Side-chain edits in a nanobody directed at a Bacillota peptidase A2 domain

A tyrosine, set on a strand among aliphatic residues and near acidic ones, marked the site studied on the target, a peptidase A2 domain-containing protein from Bacillota. The binder was a nanobody (VHH). All structures and binding effects described here were computed, and none was measured.

Target sequence: MKIRLENGLPIVSLRIEYRDKKIELDNVLIDTGSSNTIIDADLAGDVGIEIDPIKGKAKRMYGVGGESELCYEQPVSRLKIDSKILEEFRLQLGITRETYGFDAILGSDYFISQKSIIDYKTYSIK

Starting nanobody: QVQLVESGGGLVQAGGSLRLSCAASGSISRLSIRGWYRQAPGKQRELVAAIAITSPPKYADSVKGRFTLSRDNAKNTVYLQMNSLKPEDTAVYYCNVETLEDYWGQGTQVTVSS

Predicted structure:
Amino acid sequence: MKIRLENGLPIVSLRIEYRDKKIELDNVLIDTGSSNTIIDADLAGDVGIEIDPIKGKAKRMYGVGGESELCYEQPVSRLKIDSKILEEFRLQLGITRETYGFDAILGSDYFISQKSIIDYKTYSIK
Amino acid sequence: QVQLVESGGGLVQAGGSLRLSCAASGSISRLSIRGWYRQAPGKQRELVAAIAITSPPKYADSVKGRFTLSRDNAKNTVYLQMNSLKPEDTAVYYCNVETLEDYWGQGTQVTVSS
Repeated sequence: MKIRLENGLPIVSLRIEYRDKKIELDNVLIDTGSSNTIIDADLAGDVGIEIDPIKGKAKRMYGVGGESELCYEQPVSRLKIDSKILEEFRLQLGITRETYGFDAILGSDYFISQKSIIDYKTYSIK
Repeated sequence: QVQLVESGGGLVQAGGSLRLSCAASGSISRLSIRGWYRQAPGKQRELVAAIAITSPPKYADSVKGRFTLSRDNAKNTVYLQMNSLKPEDTAVYYCNVETLEDYWGQGTQVTVSS
């Protein structure tokens, strides 16, 4: 992934694939200050990742200044992000575009699980 | 604050139909999971049906094909259409909004006579 700085924030573009569908997300925040990865609920729905009324659990999504918003957290099997397949991943689904202006937020859970390197010297994620 | 007002319960003969409504007042996230639960005397409260904004409704096995959950987002209301009612469907029916704080209606009695 290539990192762009937008208003001082690290932004990436990435591809989500789920089952037989794929979507390109162009405004994804890299946030190692978040323990959780969140995909915008409407965009996730476009690729067939839907809030499960049974398995979904209400969680707080925290913004700048400590304000919180509702999201739902659920297990998602075989979520593909670019070339990386996440066999079982606890994904959060929230209104990130309306709330923060981002298509998704990649949190520490993703980077730890994928053993990623965030390189600000080369502006890349390996 | 969210308030839930249930309506549409009553007494009906087996094979009959009822339509339950749950109107919500107050600010609810459009993501909120909304559902219906029921509790018969001496039994635990059980899920009947639930719906989220981005998914089709999910149903308990005992009601699949007989009950239909729908929503009217403009009226902030969910509906449970109950067809082919059986005496086993007799219970108090509660609507629920599952959010960070769970909200429950007061309950509406459904009684199905044989």

Residues were numbered sequentially along each chain, without an antibody numbering scheme. At the start, the binder's CDR1 lay against target Tyr72 and Ile51, CDR2 followed the target loop from Glu50 to Ile54, and CDR3 met the strands bearing target Ala58 and Leu70. Every edit was made in the binder, and each trial was compared with the template, the best design up to that point.

The first trial combined p.Arg30Lys in CDR1 with p.Ser55Lys in CDR2, and the predicted grip on the target loosened greatly. Binder Arg30 had formed salt bridges with target Asp42 and Glu98, while binder Ser55 had hydrogen-bonded to the backbone of target Ile51. Lysine kept the charge at position 30 without arginine's branched hydrogen-bonding group, but the variant could not be placed reliably, so the cause remained open.

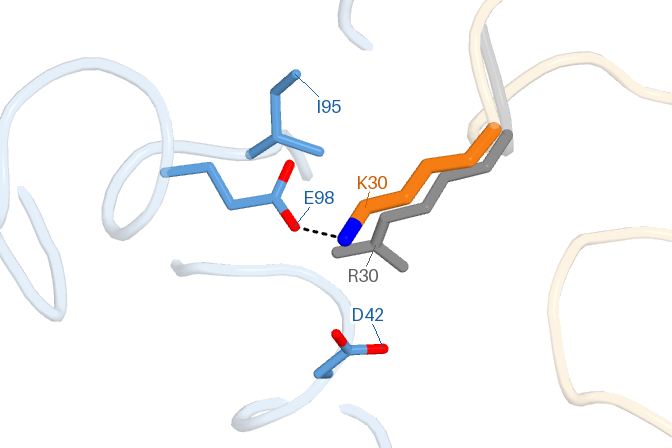
The p.Arg30Lys edit near target Asp42, Ile95 and Glu98, with the old side chain gray, the new one orange and target residues blue. Only one of the repeated predictions is pictured each time, with dashes for its possible hydrogen bonds; the text goes by what most predictions agree on, which may be fewer bonds.

With p.Arg30His and p.Leu31Val, the binder was predicted to associate less readily. Binder His30 hydrogen-bonded to target Asp42 but formed no salt bridge. Binder Leu31 had rested against target Ala41, Ile51, Tyr72, Gly94 and Ile95, of which the shorter valine retained only the isoleucines. Either loss could have contributed.

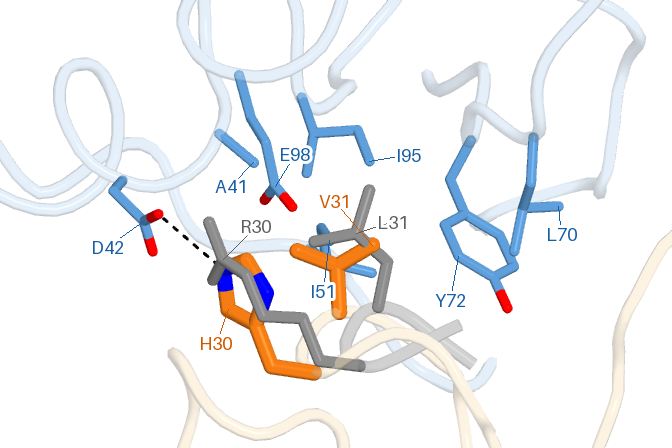
The p.Arg30His and p.Leu31Val edits with target Asp42, Ile51, Tyr72 and Glu98.

According to the structural model, p.Arg30Ile with the CDR2 edit p.Ile51Val sharply decreased binding. Binder Ile30 made no lasting target contact, whereas binder position 51 only grazed target Pro53 before and after. New packing of binder Leu47 on target Ile54 apparently could not offset the lost salt bridges.

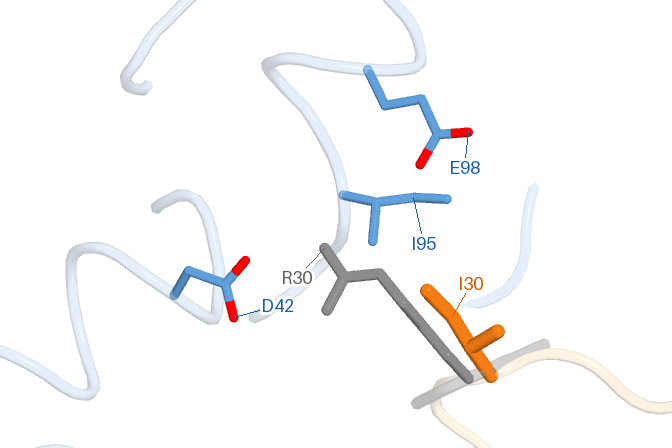
The p.Arg30Ile edit beside target Asp42, Ile95 and Glu98.

After p.Leu31Val and p.Ser32Ile, the binder showed a large loss in predicted affinity. No dependable arrangement emerged. Binder Ser32 had lightly brushed target Leu70 and Tyr72, and a branched replacement may have crowded CDR1 just as valine shortened the neighbouring hydrophobic contact.

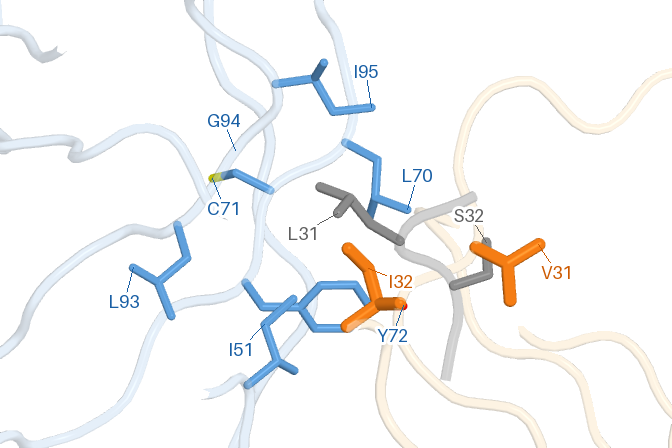
The p.Leu31Val and p.Ser32Ile variant laid onto the earlier design's pose, near target Leu70, Tyr72 and Ile95.

The modelled grip of the p.Ala52Ile variant loosened greatly. Binder Ala52 in CDR2 had packed against target Ile51, and with isoleucine the complex had no well-defined geometry. Because this edit stood alone, it suggested that there was little room beyond a methyl group, even against a hydrophobic partner.

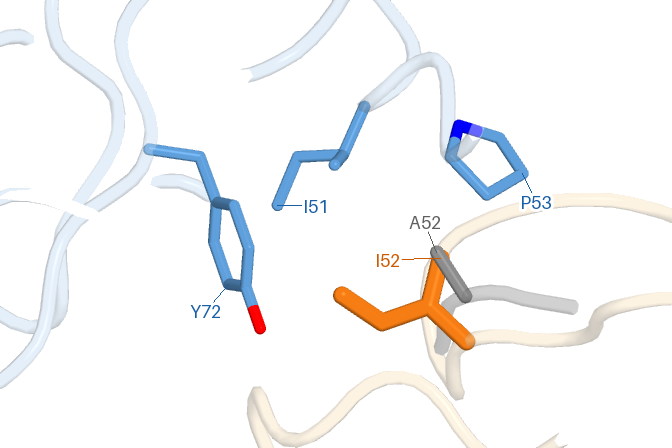
The p.Ala52Ile edit among target Ile51, Pro53 and Tyr72.

The p.Ser55Arg variant was expected to associate less readily than the template. Binder Arg55 still lay against target Glu50, but formed no salt bridge and lost the hydrogen bond to the backbone of target Ile51. Although binder Leu47 and Ala50 gained packing on target Ile54 and Pro53, respectively, the long side chain seemed poorly suited to this position.

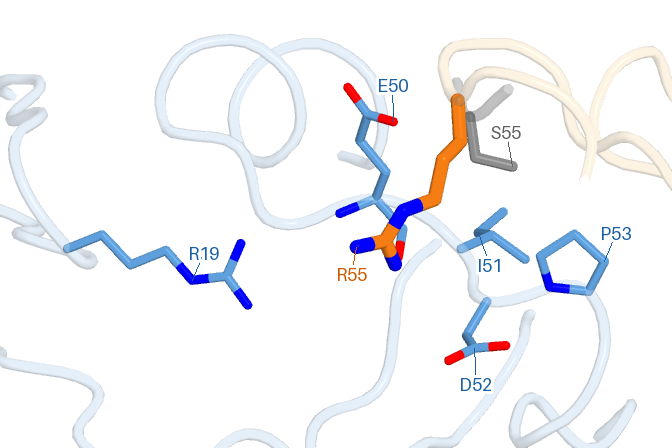
The p.Ser55Arg edit beside target Glu50, Ile51 and Asp52.

In the model, p.Leu31Gly with p.Pro56Val greatly decreased binding, and no trustworthy placement was found. Glycine removed the CDR1 side chain that had spanned target Ile51, Tyr72 and Ile95. Binder Pro56 had scarcely met target Glu50, but its ring may have helped shape CDR2.

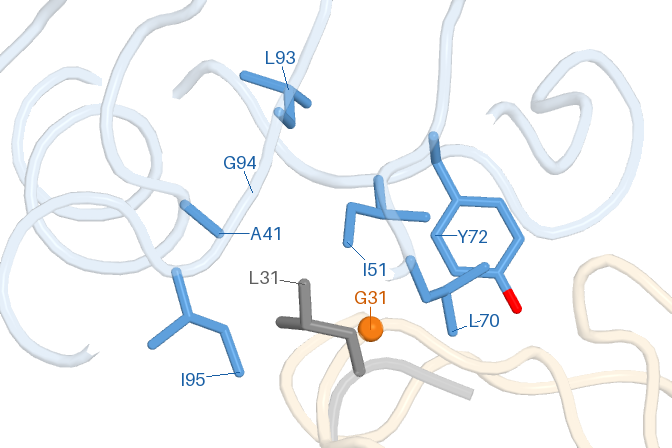
The p.Leu31Gly edit laid onto the earlier design's pose, among target Ile51, Tyr72 and Ile95.

After p.Ala52Val and p.Ser55Gly, predicted affinity fell. Binder Val52 still packed on target Ile51, while binder Gly55 gave up the serine's hydrogen bond and only skimmed target Glu50. Binder Leu47 again reached target Ile54. The result was consistent with crowding at position 52, although the edits were not separated.

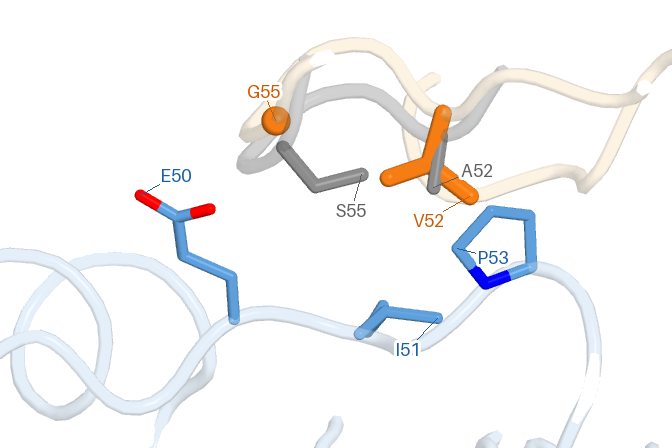
The p.Ala52Val and p.Ser55Gly edits with target Glu50, Ile51 and Pro53.

Pairing p.Ser32Ala with p.Ala50Gln loosened the computed grip considerably. Both positions made only glancing contacts, and the larger changes lay elsewhere. Binder Ile33 lost its packing on target Ile51 and its backbone hydrogen bond to target Tyr72, and binder Ser55 lost its hydrogen bond. Together with new contacts to target Leu70 and Ala41, this suggested that the binder had shifted, perhaps to accommodate glutamine in CDR2.

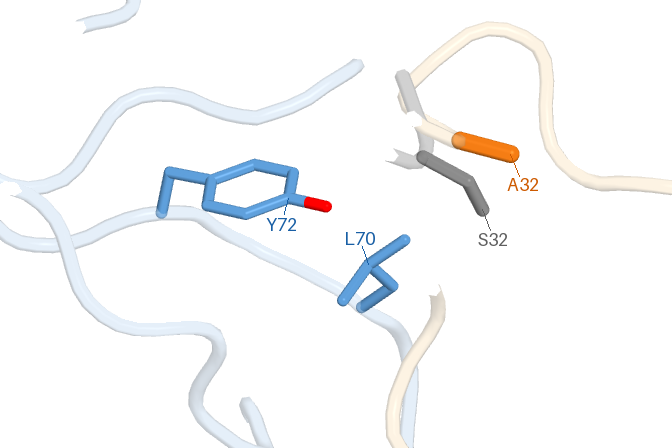
The p.Ser32Ala edit near target Leu70 and Tyr72.

The p.Leu31Ile variant was predicted to associate more readily, and it became the template. Binder Ile31 kept target Ile51 and Tyr72 and added Leu70, while giving up Ala41, Gly94 and Ile95. The extent of contact did not explain the gain. Isoleucine branches closer to the backbone, and its shape may have suited this hydrophobic patch better.

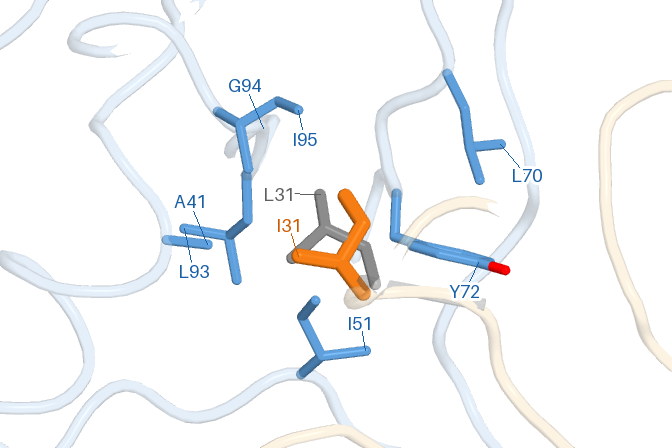
The p.Leu31Ile edit among target Ile51, Leu70, Tyr72 and Ile95.

According to the model, p.Ile31Leu with p.Leu100Lys sharply decreased binding and left the binder's position uncertain. Binder Leu100 in CDR3 had packed along target Ala58, Lys59, Arg60 and Leu70. Since the first edit merely restored the starting residue, the loss of a defined complex pointed to the lysine, plausibly repelled by this basic strand.

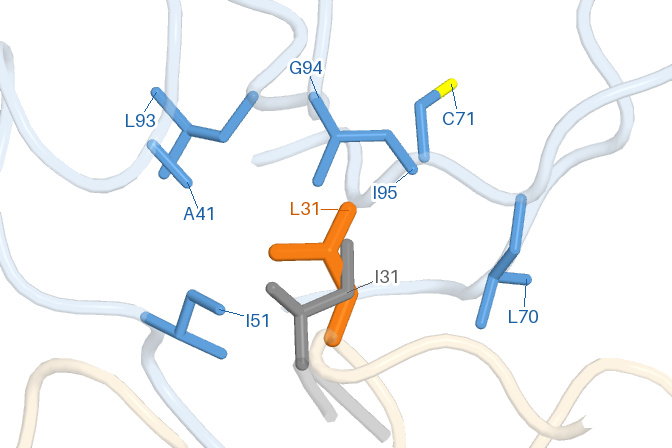
The p.Ile31Leu edit near target Ile51, Leu70 and Ile95.

After p.Arg30Tyr and p.Ile31Val, expected affinity dropped steeply. The variant had no reliable pose to inspect, but tyrosine could not supply the charge that had paired with target Asp42 and Glu98, and valine offered less surface to target Ile51, Leu70 and Tyr72.

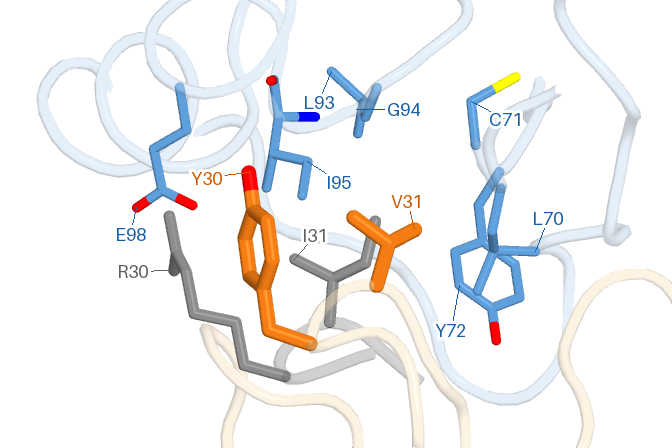
The p.Arg30Tyr and p.Ile31Val variant laid onto the earlier design's pose, near target Leu70, Tyr72 and Glu98.

With p.Ser29Ala and p.Ser32Lys, both in CDR1, the predicted grip loosened greatly. Binder Ser29 had just reached target Leu70 and Ile95, and binder Ser32 target Leu70 and Tyr72. No credible complex resulted. Lysine may have been too large or too polar for position 32, though the alanine could not be excluded as a cause.

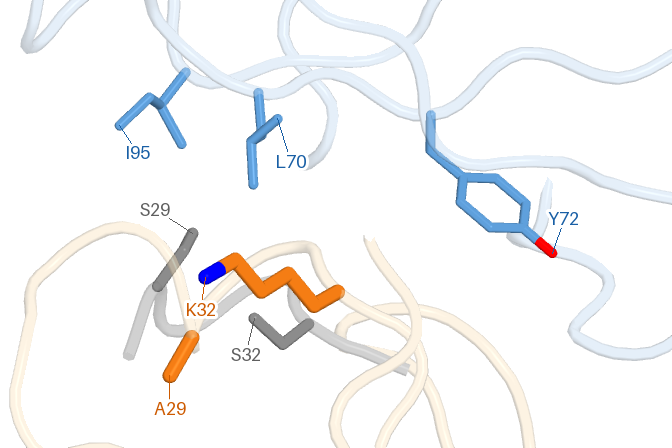
The p.Ser29Ala and p.Ser32Lys edits with target Leu70, Tyr72 and Ile95.

The variant carrying p.Ser32Ala and p.Ser55Gly was computed to associate more readily, and both edits were carried forward. Binder Ala32 still only brushed target Leu70 and Tyr72, and binder Gly55 lost the hydrogen bond to target Ile51, so the contacts did not account for the gain. Each edit had appeared earlier in a poorer pair, which shifted suspicion for those results toward binder Gln50 and Val52.

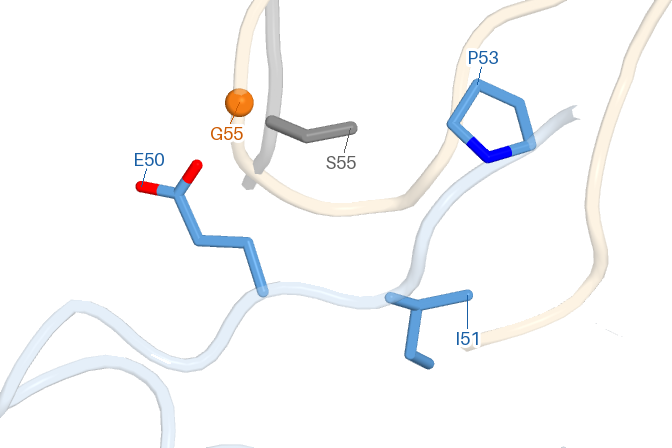
The p.Ser55Gly edit beside target Glu50, Ile51 and Pro53.

In the structural model, p.Pro56Met with p.Thr99Tyr greatly decreased binding. Binder Met56 remained marginal to target Glu50, and binder Tyr99 in CDR3 packed on target Leu70 as threonine had. Binder Ile31 even gained target Gly94 and Ile95, and binder Glu98 gained packing on target Tyr72. The contacts left the decline unexplained, although CDR2 had again lost its proline.

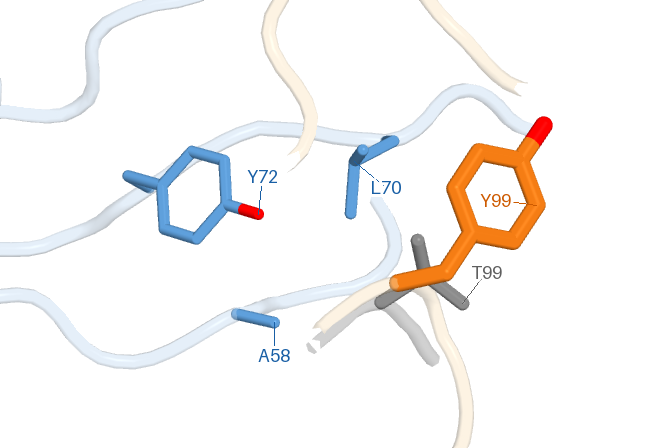
The p.Thr99Tyr edit near target Ala58, Leu70 and Tyr72.

After p.Ile31Thr and p.Thr54Val, the binder showed a large loss in modelled affinity. Binder Thr31 added hydrogen bonds with target Leu70 and Tyr72, and binder Val54 in CDR2 packed on target Glu50 and Ile51, forming a backbone hydrogen bond with the latter. However, binder Ile33 lost its packing on target Ile51. That loss, or the cost of burying a hydroxyl at position 31, may have outweighed the additions.

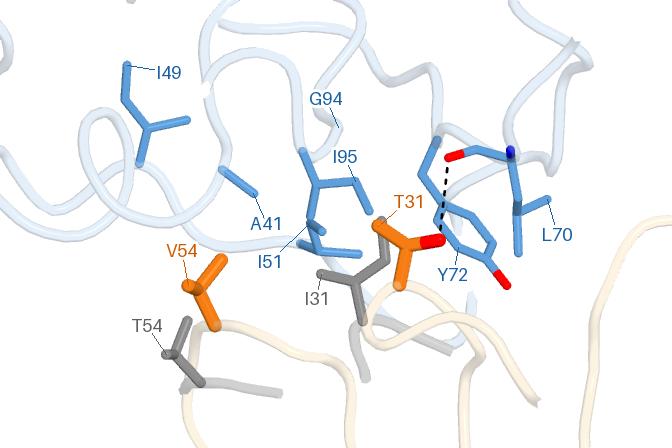
The p.Ile31Thr and p.Thr54Val edits with target Ile51, Leu70 and Tyr72.

The predicted grip tightened with p.Thr54Lys and p.Glu98Arg, and this variant became the template. Binder Lys54 packed on target Glu50, which threonine had only grazed. Binder Arg98 in CDR3 kept its backbone hydrogen bond to target Tyr72 and added hydrogen bonds to the backbone of target Pro53 and Gly56. Arginine can donate to carbonyls where glutamate cannot, and added positive charge may have suited the acidic loop, but neither edit was tested alone.

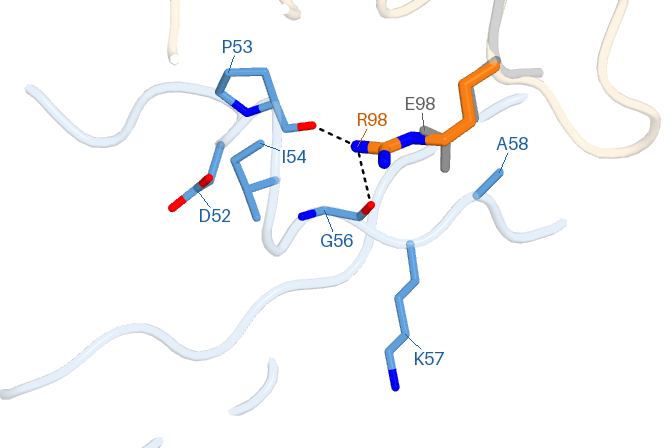
The p.Glu98Arg edit near target Pro53, Ile54 and Gly56.

With p.Arg30Asn and p.Leu100Ile, the binder was expected to associate far less readily. Binder Ile100 preserved the packing along target Ala58 to Arg60, whereas binder Asn30 lost the salt bridges and hardly reached target Glu98. Position 30 seemed the likelier cause, despite a new salt bridge between binder Lys54 and target Asp42.

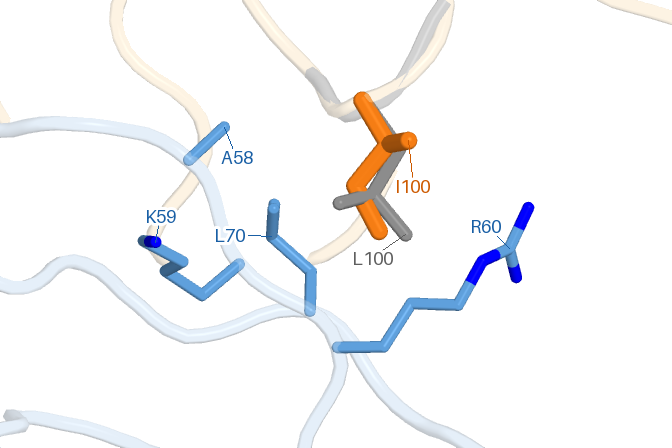
The p.Leu100Ile edit against target Ala58, Lys59, Arg60 and Leu70.

According to the model, p.Arg30Met with p.Ile31Leu decreased binding. Binder Met30, long but uncharged, held no steady target contact, and binder Leu31 exchanged target Ile51 for Gly94 and Ile95. Binder Lys54 again paired with target Asp42, apparently without compensating.

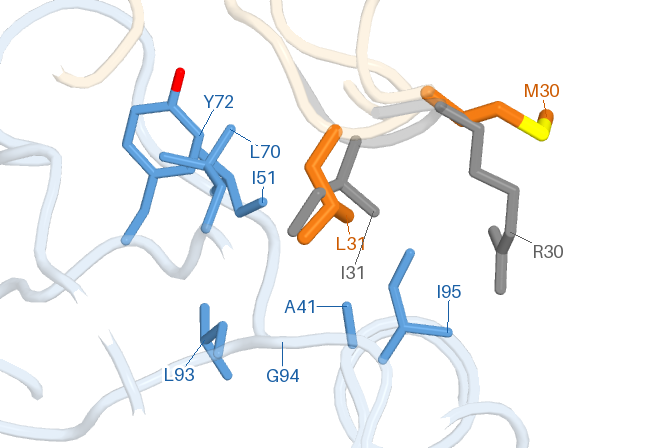
The p.Arg30Met and p.Ile31Leu edits with target Ile51, Leu70, Tyr72 and Ile95.

The best design overall therefore carried p.Leu31Ile, p.Ser32Ala, p.Thr54Lys, p.Ser55Gly and p.Glu98Arg. It was predicted to bind far better than the starting nanobody, and its interface was modelled with confidence.

Final nanobody: QVQLVESGGGLVQAGGSLRLSCAASGSISRIAIRGWYRQAPGKQRELVAAIAIKGPPKYADSVKGRFTLSRDNAKNTVYLQMNSLKPEDTAVYYCNVRTLEDYWGQGTQVTVSS

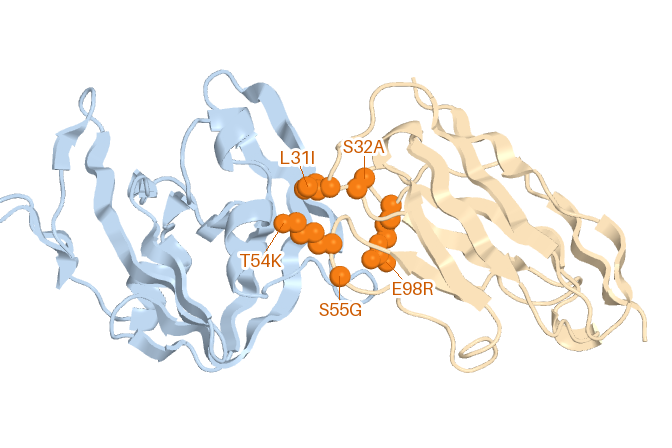
The whole final complex, with the target pale blue, the binder pale orange and side chains that differ from the start as orange spheres.

The predictions favored a binder that covered target Ile51, Leu70 and Tyr72 with isoleucines at positions 31 and 33, and met target Tyr72 with backbone hydrogen bonds from positions 33 and 98. They favored arginine at binder position 30 for target Asp42 and Glu98, since every variant replacing it fared worse, though always alongside another edit. Binder Lys54 and Arg98 were favored as a pair along the target loop from Glu50 to Gly56, as was leucine at binder position 100 against the basic strand. Small residues were preferred at binder positions 32, 50, 52 and 55, and proline at 56, with the clearest evidence at 52 and 55. The predictions argued against bulk at those small positions, a shorter or polar residue at 31, and positive charge at 100.